# Side-chain preferences of a nanobody against a DinB-like protein

The surface covered by the nanobody was largely helical, with exposed aliphatic and aromatic side chains bordered by histidines, acidic residues and loops. It belonged to a DinB-like domain-containing protein from Chloroflexota. Every structure and binding effect described here was predicted by computation, not measured.

Target sequence: MNAAEMLDNVHLRTIRALDDLPELQWDIPGACGNWTVKEIVAHLTSYELALAEGLKTFLGQPSTRTYISRLLEDGAKFNEEEVEKRRYNTAQRVMDDYNDAQIQTVSLLEQIPAEKLQQKGTADRSPNDFITSFYDHAVEHCEQIEKFRNRS

Starting nanobody: QVQLQESGGGLVQAGGSLRLSCAASGRDSSIIATGWFRKAPGKEREFVAAIIIAVGSTYYADSVKGRFAFSRDNAKNTVYLQMNSLKPEDTAVYYCVAVDWDSSIGSPGDFENYWGQGTQVTVSS

Predicted structure:
């Protein structure tokens, strides 16, 4: 499965897991540690934007974001800050931000030739390996949302 | 788990050059990015430079652009920061850092940050 297919699959799976979830359910703690579903989606949004920053740098495009440097310095602080900025938003606004972020990453990926995604470079790793790390992370959180949704 | 060890710091006159090294040991196959931060007395810790491992893309703080160059030696699992045209304002303890994606933790914030011990860089006027 190539990088674009992986991201499409986890994006669709996440959207499906959130489909018709009542607004009040988005705010119940415990979907991931103390996090709510809303906080998981905000967290996924911030990581999608970090992925976009990495892809822009690969394409030589400018970025005004500092996501990579913030993650390097203190990932726990990064997570809390990004979750906090969306904590009081509606579920629809958080979902819209998530959708906007994934549209951005898809658009950036379409600009990278498929053969370049597989081309190994630094540390014998390829851009596909970089994207796979974000995919695996997203799958884990998607599974937490699904488990929450299916709880009795 | 990953251990990071910096080297290459020291005393240099303004306008001079130093090359910092950061050697990684342990399990590093999940490292997404590595980079450098610096801490000067009386100032907040600040970002210096970073490299996204899989793609080789580099970032630099505005204060060091054009003077510092980041590189990596895949065979030695070592990253380097070449520091040219050094200024007294570059005086600081320089820390190598890394972040990985450890999905096995099973809690919010499923990653780890690794920090080296730091290496002193002193630039005299």
């Amino acid at each position: 499965m190539n990088a674009a297919e992986m991201l499409d699959n986890v994006h669709l799976r996440t959207i499906r897991a959130l489909d018709d979830l009542p607004e009040l359910q988005w705010d119940i703690p415990g979907a991931c540690g103390n996090w709510t579903v809303k906080e998981i989606v905000a967290h996924l949004t911030s990581y999608e934007l970090a992925l976009a920053e990495g892809l822009k740098t690969f394409l030589g495009q400018p970025s005004t974001r500092t996501y990579i440097s913030r993650l390097l310095e203190d990932g726990a602080k990064f997570n809390e800050e990004e979750v906090e900025k969306r904590r009081y938003n509606t579920a629809q606004r958080v979902m819209d931000d998530y959708n906007d972020a994934q549209i951005q990453t898809v658009s950036l990926l379409e600009q990278i030739p498929a053969e370049k995604l597989q081309q190994k470079g630094t540390a014998d790793r390829s851009p596909n390996d970089f994207i796979t790390s974000f995919y695996d992370h997203a799958v884990e959180h998607c599974e937490q949302i699904e488990k929450f949704r299916n709880r009795s | 788990q990953v251990q990071l060890q910096e080297s290459g710091g020291g005393l240099v006159q303004a306008g001079g050059s130093l090359r910092l090294s950061c050697a990684a040991s342990g399990r590093d196959s999940s490292i997404i990015a590595t980079g450098w931060f610096r801490k000067a007395p009386g100032k907040e810790r600040e970002f210096v430079a970073a490299i996204i491992i899989a793609v080789g893309s580099t970032y630099y703080a505005d204060s060091v652009k054009g003077r510092f160059a980041f590189s990596r030696d895949n065979a030695k699992n070592t990253v380097y920061l070449q520091m040219n045209s050094l200024k007294p304002e570059d005086t600081a303890v320089y820390y190598c850092v890394a972040v990985d994606w450890d999905s096995s933790i099973g809690s919010p914030g499923d990653f780890e940050n690794y920090w080296g011990q730091g290496t002193q860089v002193t630039v005299s006027s």

Numbering ran sequentially along each chain, not by an antibody scheme. Each round made substitutions in the reference, the best binder so far, and was compared with it.

## CDR2 and CDR3 against the helices

In round 1, p.Val55Leu in CDR2 scored above the starting design and became the reference. Leucine kept valine's contacts with target Phe58, Pro127 and Phe130 and also reached Gly54, probably filling this nonpolar patch more completely. The gain came despite binder Asp110 losing its hydrogen bonds to target His137 and His141.

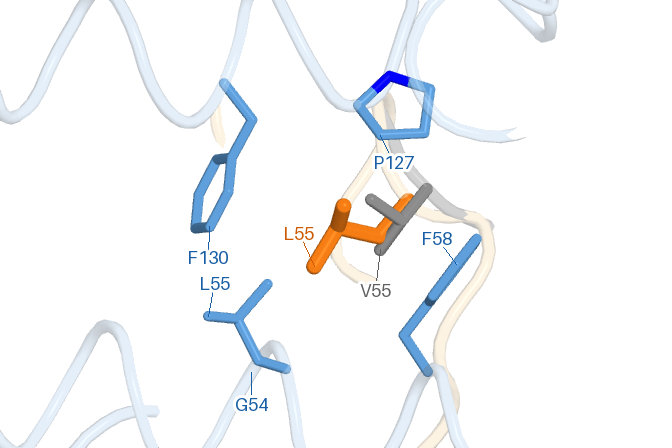
p.Val55Leu (old side chain gray, new orange) with target Gly54, Leu55, Phe58, Pro127 and Phe130 (blue). Here and below, any dashes link polar atoms that lie close in one sampled model; a bond that most other predictions lack is treated as absent in the text.

Round 2 made p.Val97Leu in CDR3, which scored far below the reference. Both side chains lay against target Leu72, but binder Phe37 lost that residue and binder Ile32 lost target Phe130. The extra bulk may have disturbed a close fit.

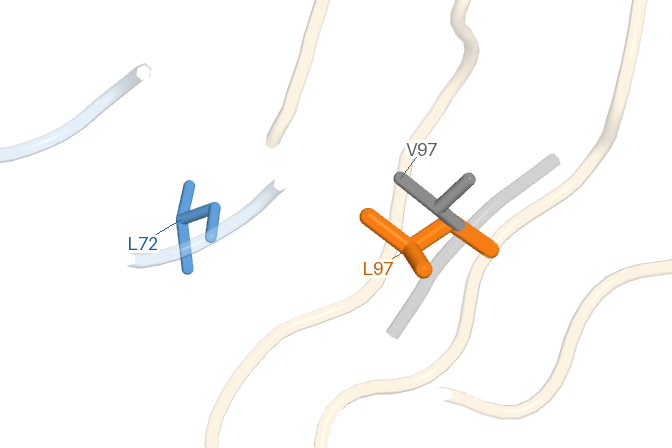
p.Val97Leu beside target Leu72.

The CDR3 pair p.Ser104Asn + p.Pro108Lys scored above the reference in round 3 and was kept. Neither new residue touched the target consistently, and proline's contacts with target Cys32 and Trp35 disappeared. However, hydrogen bonds formed from binder Trp101 to target Ser133 and from binder Asp110 to target His43, suggesting that the loop had settled differently.

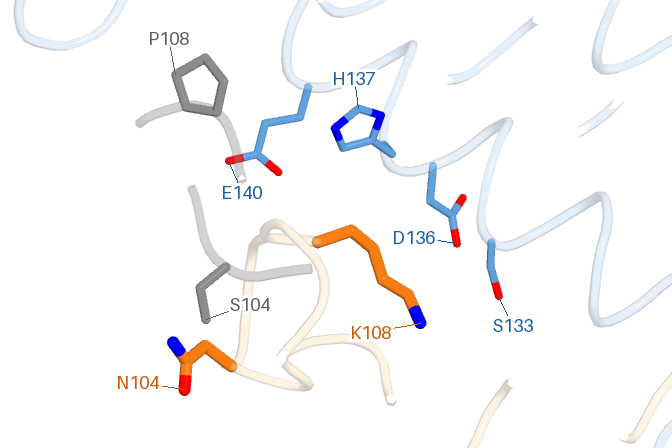
p.Ser104Asn + p.Pro108Lys, with the old binder overlaid on the new pose, and target Ser133, Asp136, His137 and Glu140.

Round 4 combined p.Ile32Phe + p.Tyr59Leu + p.Asp102Ala, which scored above the reference and were carried forward. In CDR1, isoleucine had met only target Phe130, whereas the broader phenylalanine also reached Ile68 and Phe134. In CDR2, Leu59 gave up tyrosine's hydrogen bonds but stayed against target Thr57 and Ile68. CDR3 position 102 had no lasting contact in either form. Wider hydrophobic packing was a plausible cause, although no substitution was tested alone.

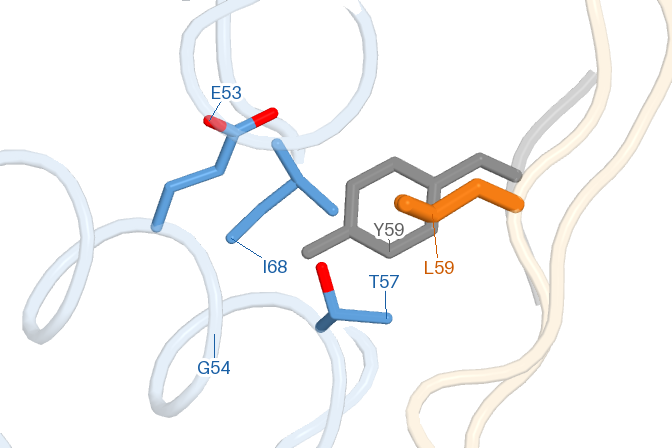
p.Tyr59Leu with target Glu53, Gly54, Thr57 and Ile68.

## The CDR3 loop and neighbouring aromatic surface

With p.Ile105Gly + p.Asn113Asp, round 5 scored far below the reference. Glycine removed isoleucine's packing against target His137, Glu140 and His141. Binder Asn113 had hydrogen-bonded to the backbone of target Leu71, Leu72 and Gly75; aspartate kept only the Gly75 bond and placed a negative charge near target Asp74. Either change could have been costly.

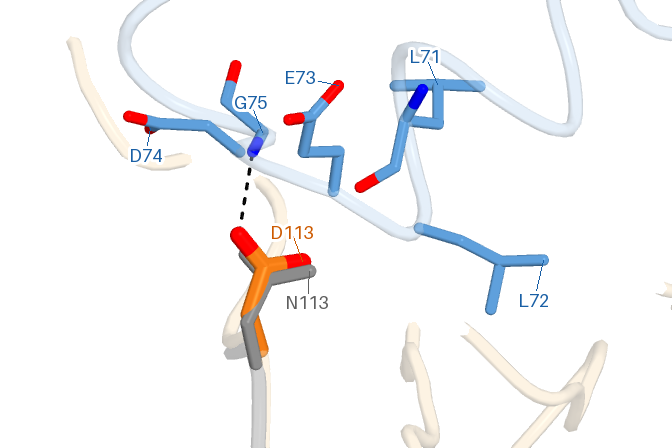
p.Asn113Asp beside target Leu71 to Gly75.

In round 6, p.Gly106Thr + p.Phe111Gly scored far below the reference. Binder Gly106 had merely grazed target Cys32, and threonine found no stable partner. Removing the Phe111 ring abolished its packing against target Tyr47 and Leu71, plausibly the greater loss.

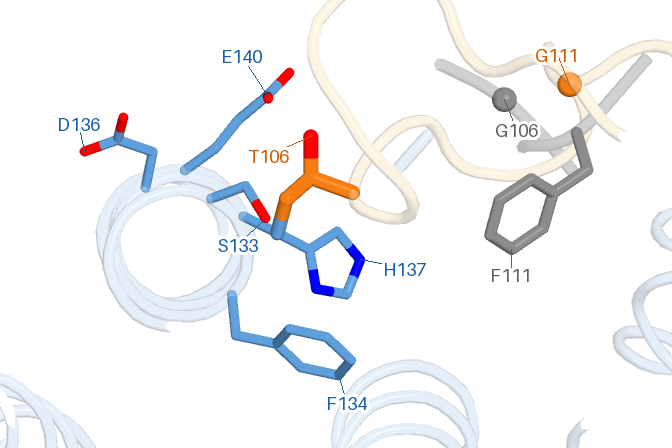
p.Gly106Thr + p.Phe111Gly, with the old binder overlaid on the new pose, and target Ser133, Phe134, Asp136, His137 and Glu140.

Round 7 placed p.Ile53Met + p.Leu55His in CDR2 and scored below the reference. Position 53 remained marginal to the interface. Histidine preserved leucine's contacts except that with target Gly54, and its polar ring probably suited the hydrophobic patch less well.

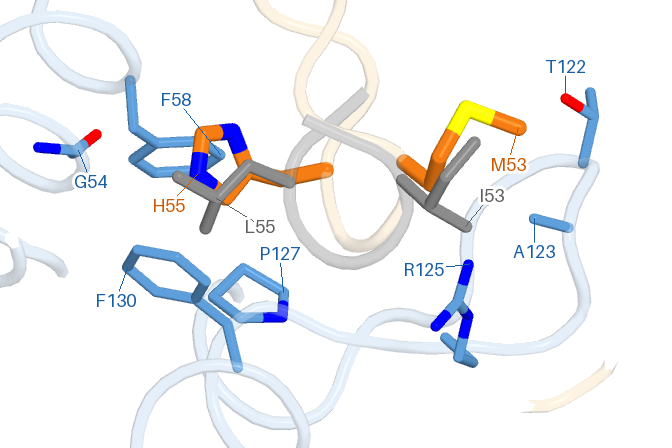
p.Ile53Met + p.Leu55His with target Gly54, Phe58, Ala123, Arg125, Pro127 and Phe130.

The combination p.Ile52Val + p.Trp101Phe + p.Asn113Asp scored far below the reference in round 8. Valine in CDR2 still met target Ile68 and Phe130. Phenylalanine retained tryptophan's packing partners but, lacking an indole NH, lost the hydrogen bond to target Ser133. Aspartate again forfeited the bonds to target Leu71 and Leu72.

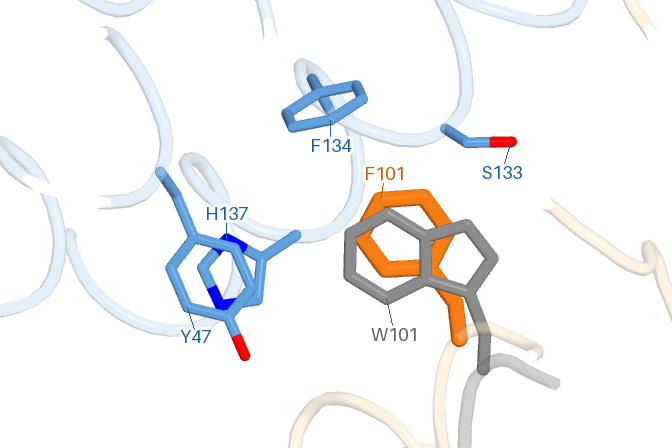
p.Trp101Phe with target Tyr47, Ser133, Phe134 and His137.

Round 9, p.Val99Ala + p.Gly109Tyr, scored about level with the reference, which was retained. Alanine still reached target Leu72, while tyrosine gave up only glycine's glancing contact with target Asn79. Little at the interface had changed.

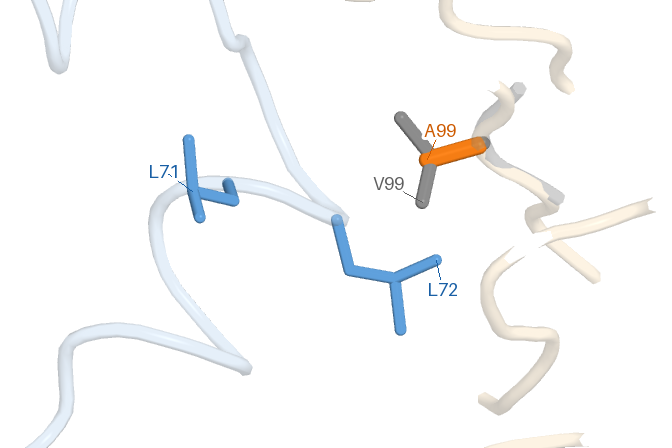
p.Val99Ala beside target Leu71 and Leu72.

## Around target Leu72 and the histidines

In round 10, p.Ala54Ser + p.Asn113Asp scored far below the reference. Serine in CDR2 rested against target Phe130 as alanine had. Aspartate, whose carboxylate cannot donate hydrogen bonds as an amide does, again lost the backbone of target Leu71 and Leu72 and seemed the likelier cause.

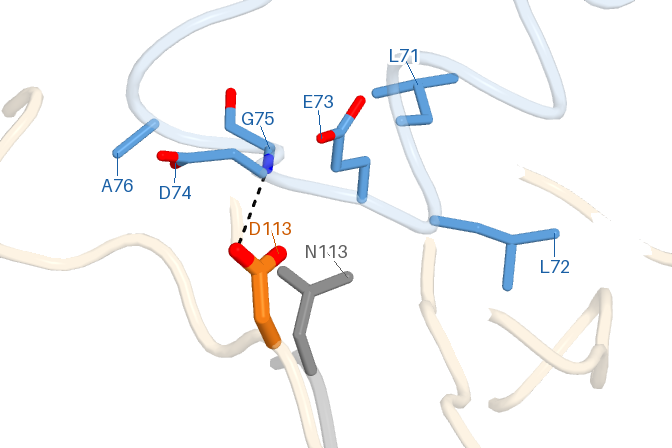
p.Asn113Asp beside target Leu71 to Ala76.

Round 11 tested p.Ile53Trp + p.Ala54Ser + p.Asn113Asp and likewise scored far below the reference. Tryptophan settled against target Ala123, which isoleucine had only brushed, and serine kept target Phe130. The added packing evidently could not compensate while aspartate lacked the same bonds and sat near target Asp74.

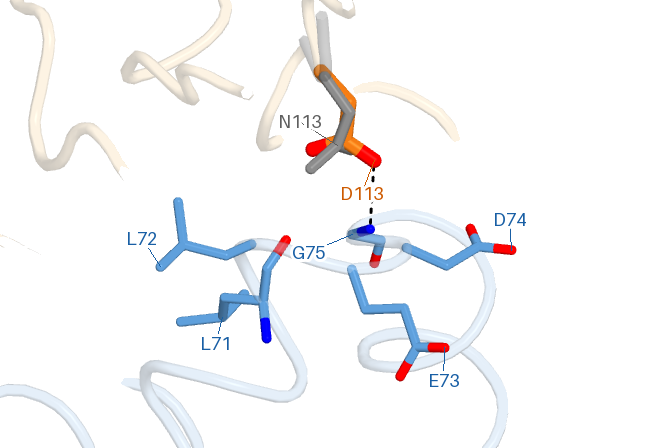
p.Asn113Asp with target Leu71 to Gly75.

On its own, p.Gly35Asn in CDR1 scored far below the reference in round 12. Glycine had scarcely touched target Leu72, whereas asparagine hydrogen-bonded to its backbone. Nearby, however, binder Phe32, Phe37 and Arg45 lost their packing against target Ile68, Leu72 and Glu73, respectively. There was probably too little room for the added side chain.

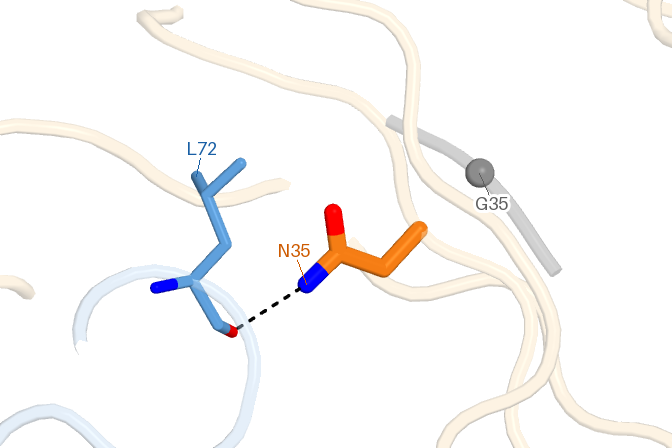
p.Gly35Asn beside target Leu72.

Round 13 paired p.Leu59Ile + p.Asp110Ser, which scored on a par with the reference and were not kept. Isoleucine preserved leucine's contacts with target Thr57 and Ile68. Serine maintained aspartate's hydrogen bonds to target His43 and His137, suggesting that this CDR3 position did not require a charge.

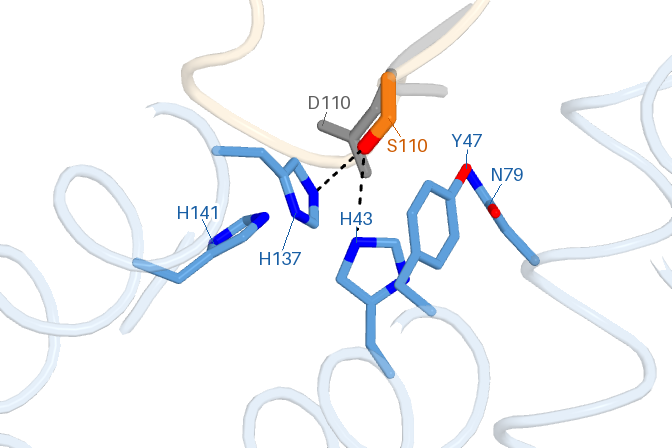
p.Asp110Ser with target His43, Tyr47, Asn79, His137 and His141.

In round 14, p.Gly109Ala + p.Phe111Tyr + p.Asn113Asp scored far below the reference. Alanine made no lasting contact, and the aromatic ring left target Tyr47 and Leu71 for Gly75. Aspartate kept none of asparagine's backbone bonds, so neighbouring CDR3 anchors were disturbed together.

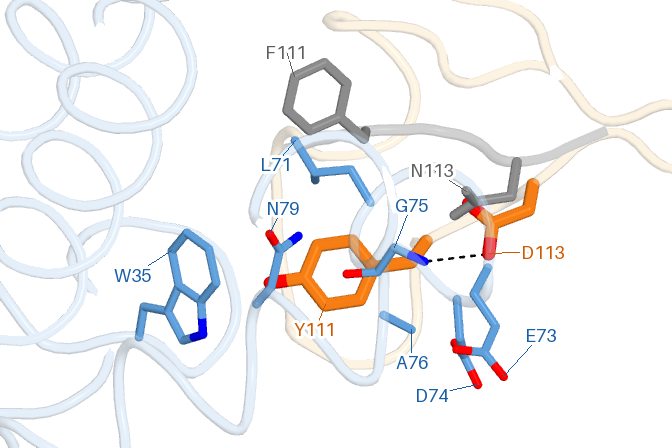
p.Phe111Tyr + p.Asn113Asp, with the old binder overlaid on the new pose, and target Trp35, Leu71, Glu73 to Ala76 and Asn79.

## The CDR2 edge

The design carrying p.Ile51Asn, in round 15, scored about the same as the reference and did not replace it. Isoleucine had only skimmed target Thr122, and asparagine made no steady contact, consistent with a peripheral position.

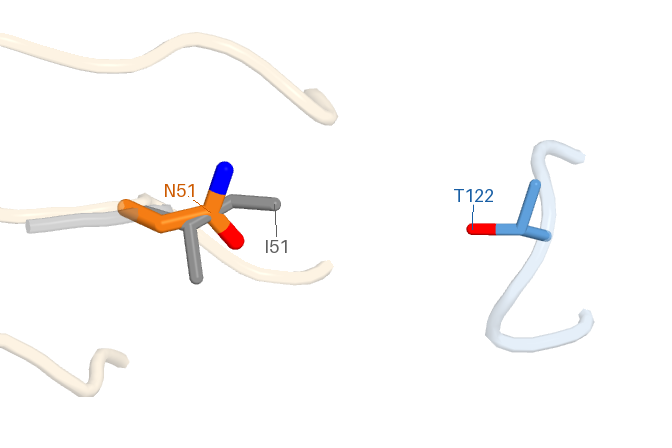
p.Ile51Asn near target Thr122.

Round 16 introduced p.Leu55Pro and scored far below the reference. Proline retained target Phe58 but lost Gly54, Pro127 and Phe130. Its compact ring apparently could not span the patch, and may also have constrained the loop.

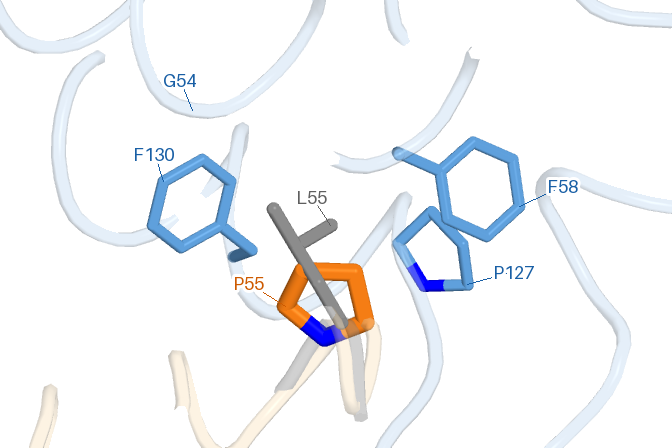
p.Leu55Pro with target Gly54, Phe58, Pro127 and Phe130.

## The base of CDR3

Tested alone in round 17, p.Phe111Tyr scored below the reference. The ring shifted from target Tyr47 and Leu71 to Gly75 and Ala76, perhaps because its original site could not accommodate a hydroxyl. Binder Ile105 and Ser107 also lost contacts. The drop was smaller than in round 14, implying that the accompanying substitutions had added to that loss.

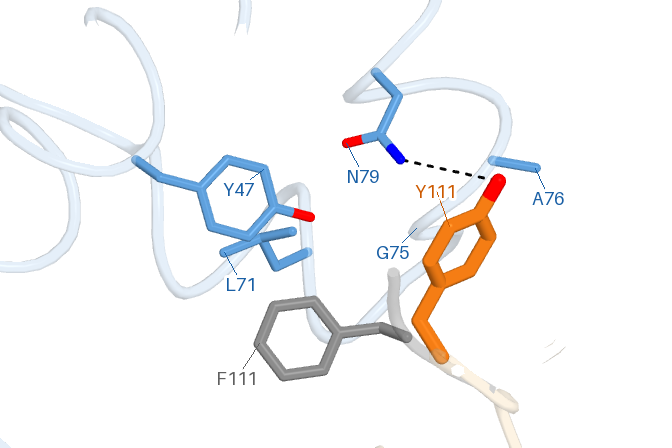
p.Phe111Tyr with target Tyr47, Leu71, Gly75, Ala76 and Asn79.

In round 18, p.Thr34His + p.Val99Phe + p.Asn113Val scored far below the reference. Histidine in CDR1 lost threonine's faint contact with target Leu72, while phenylalanine stayed against that residue and may have crowded it. Val113, with no polar side-chain group, lost all of asparagine's contacts.

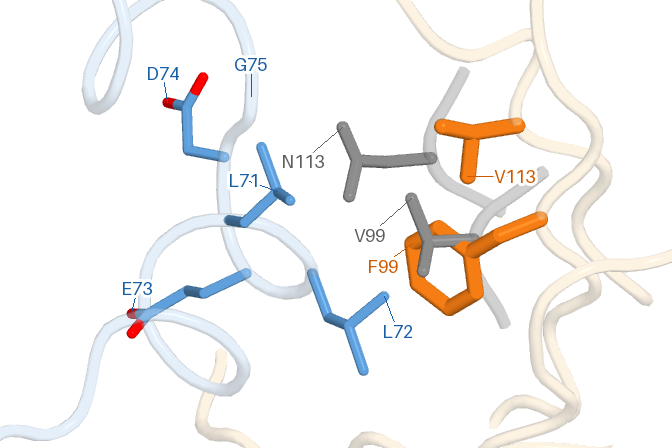
p.Val99Phe + p.Asn113Val beside target Leu71 to Gly75.

## The interface as a whole

The best design emerged from round 4 and carried p.Ile32Phe + p.Val55Leu + p.Tyr59Leu + p.Asp102Ala + p.Ser104Asn + p.Pro108Lys. It scored far above the start, and its interface was predicted with confidence.

Final nanobody: QVQLQESGGGLVQAGGSLRLSCAASGRDSSIFATGWFRKAPGKEREFVAAIIIALGSTLYADSVKGRFAFSRDNAKNTVYLQMNSLKPEDTAVYYCVAVDWASNIGSKGDFENYWGQGTQVTVSS

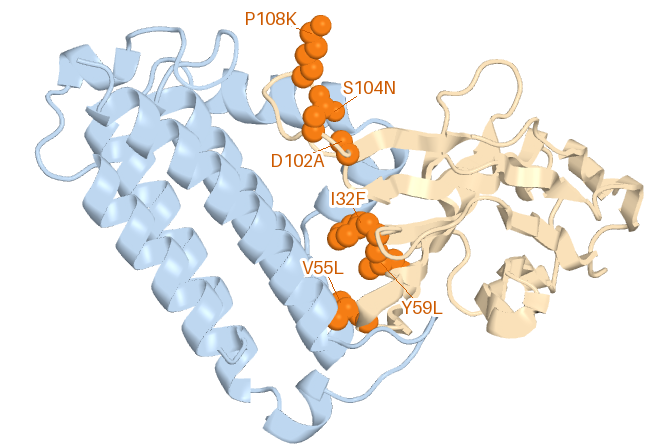
The final complex, with the target pale blue, the binder pale orange and the substituted side chains as orange spheres.

The predictions favored broad hydrophobic coverage around target Phe58, Ile68 and Phe130. Binder Leu55 had the clearest support, whereas Phe32 was introduced only in combination. In CDR3, they favored Phe111 against target Tyr47 and Leu71 and, on evidence from combined substitutions, Ile105 against target His137 and His141, Trp101 bonding to target Ser133, and a neutral amide at position 113 bonding to the target backbone.

Binder position 110 appeared to accept aspartate or serine, and position 59 leucine or isoleucine. Around target Leu72, the predictions favored keeping binder Gly35 and Val97 small. The binder changes to avoid were added bulk at those positions, proline and probably histidine at 55, tyrosine and probably glycine at 111, and aspartate at 113, which was never tested alone but accompanied a large drop whenever it appeared.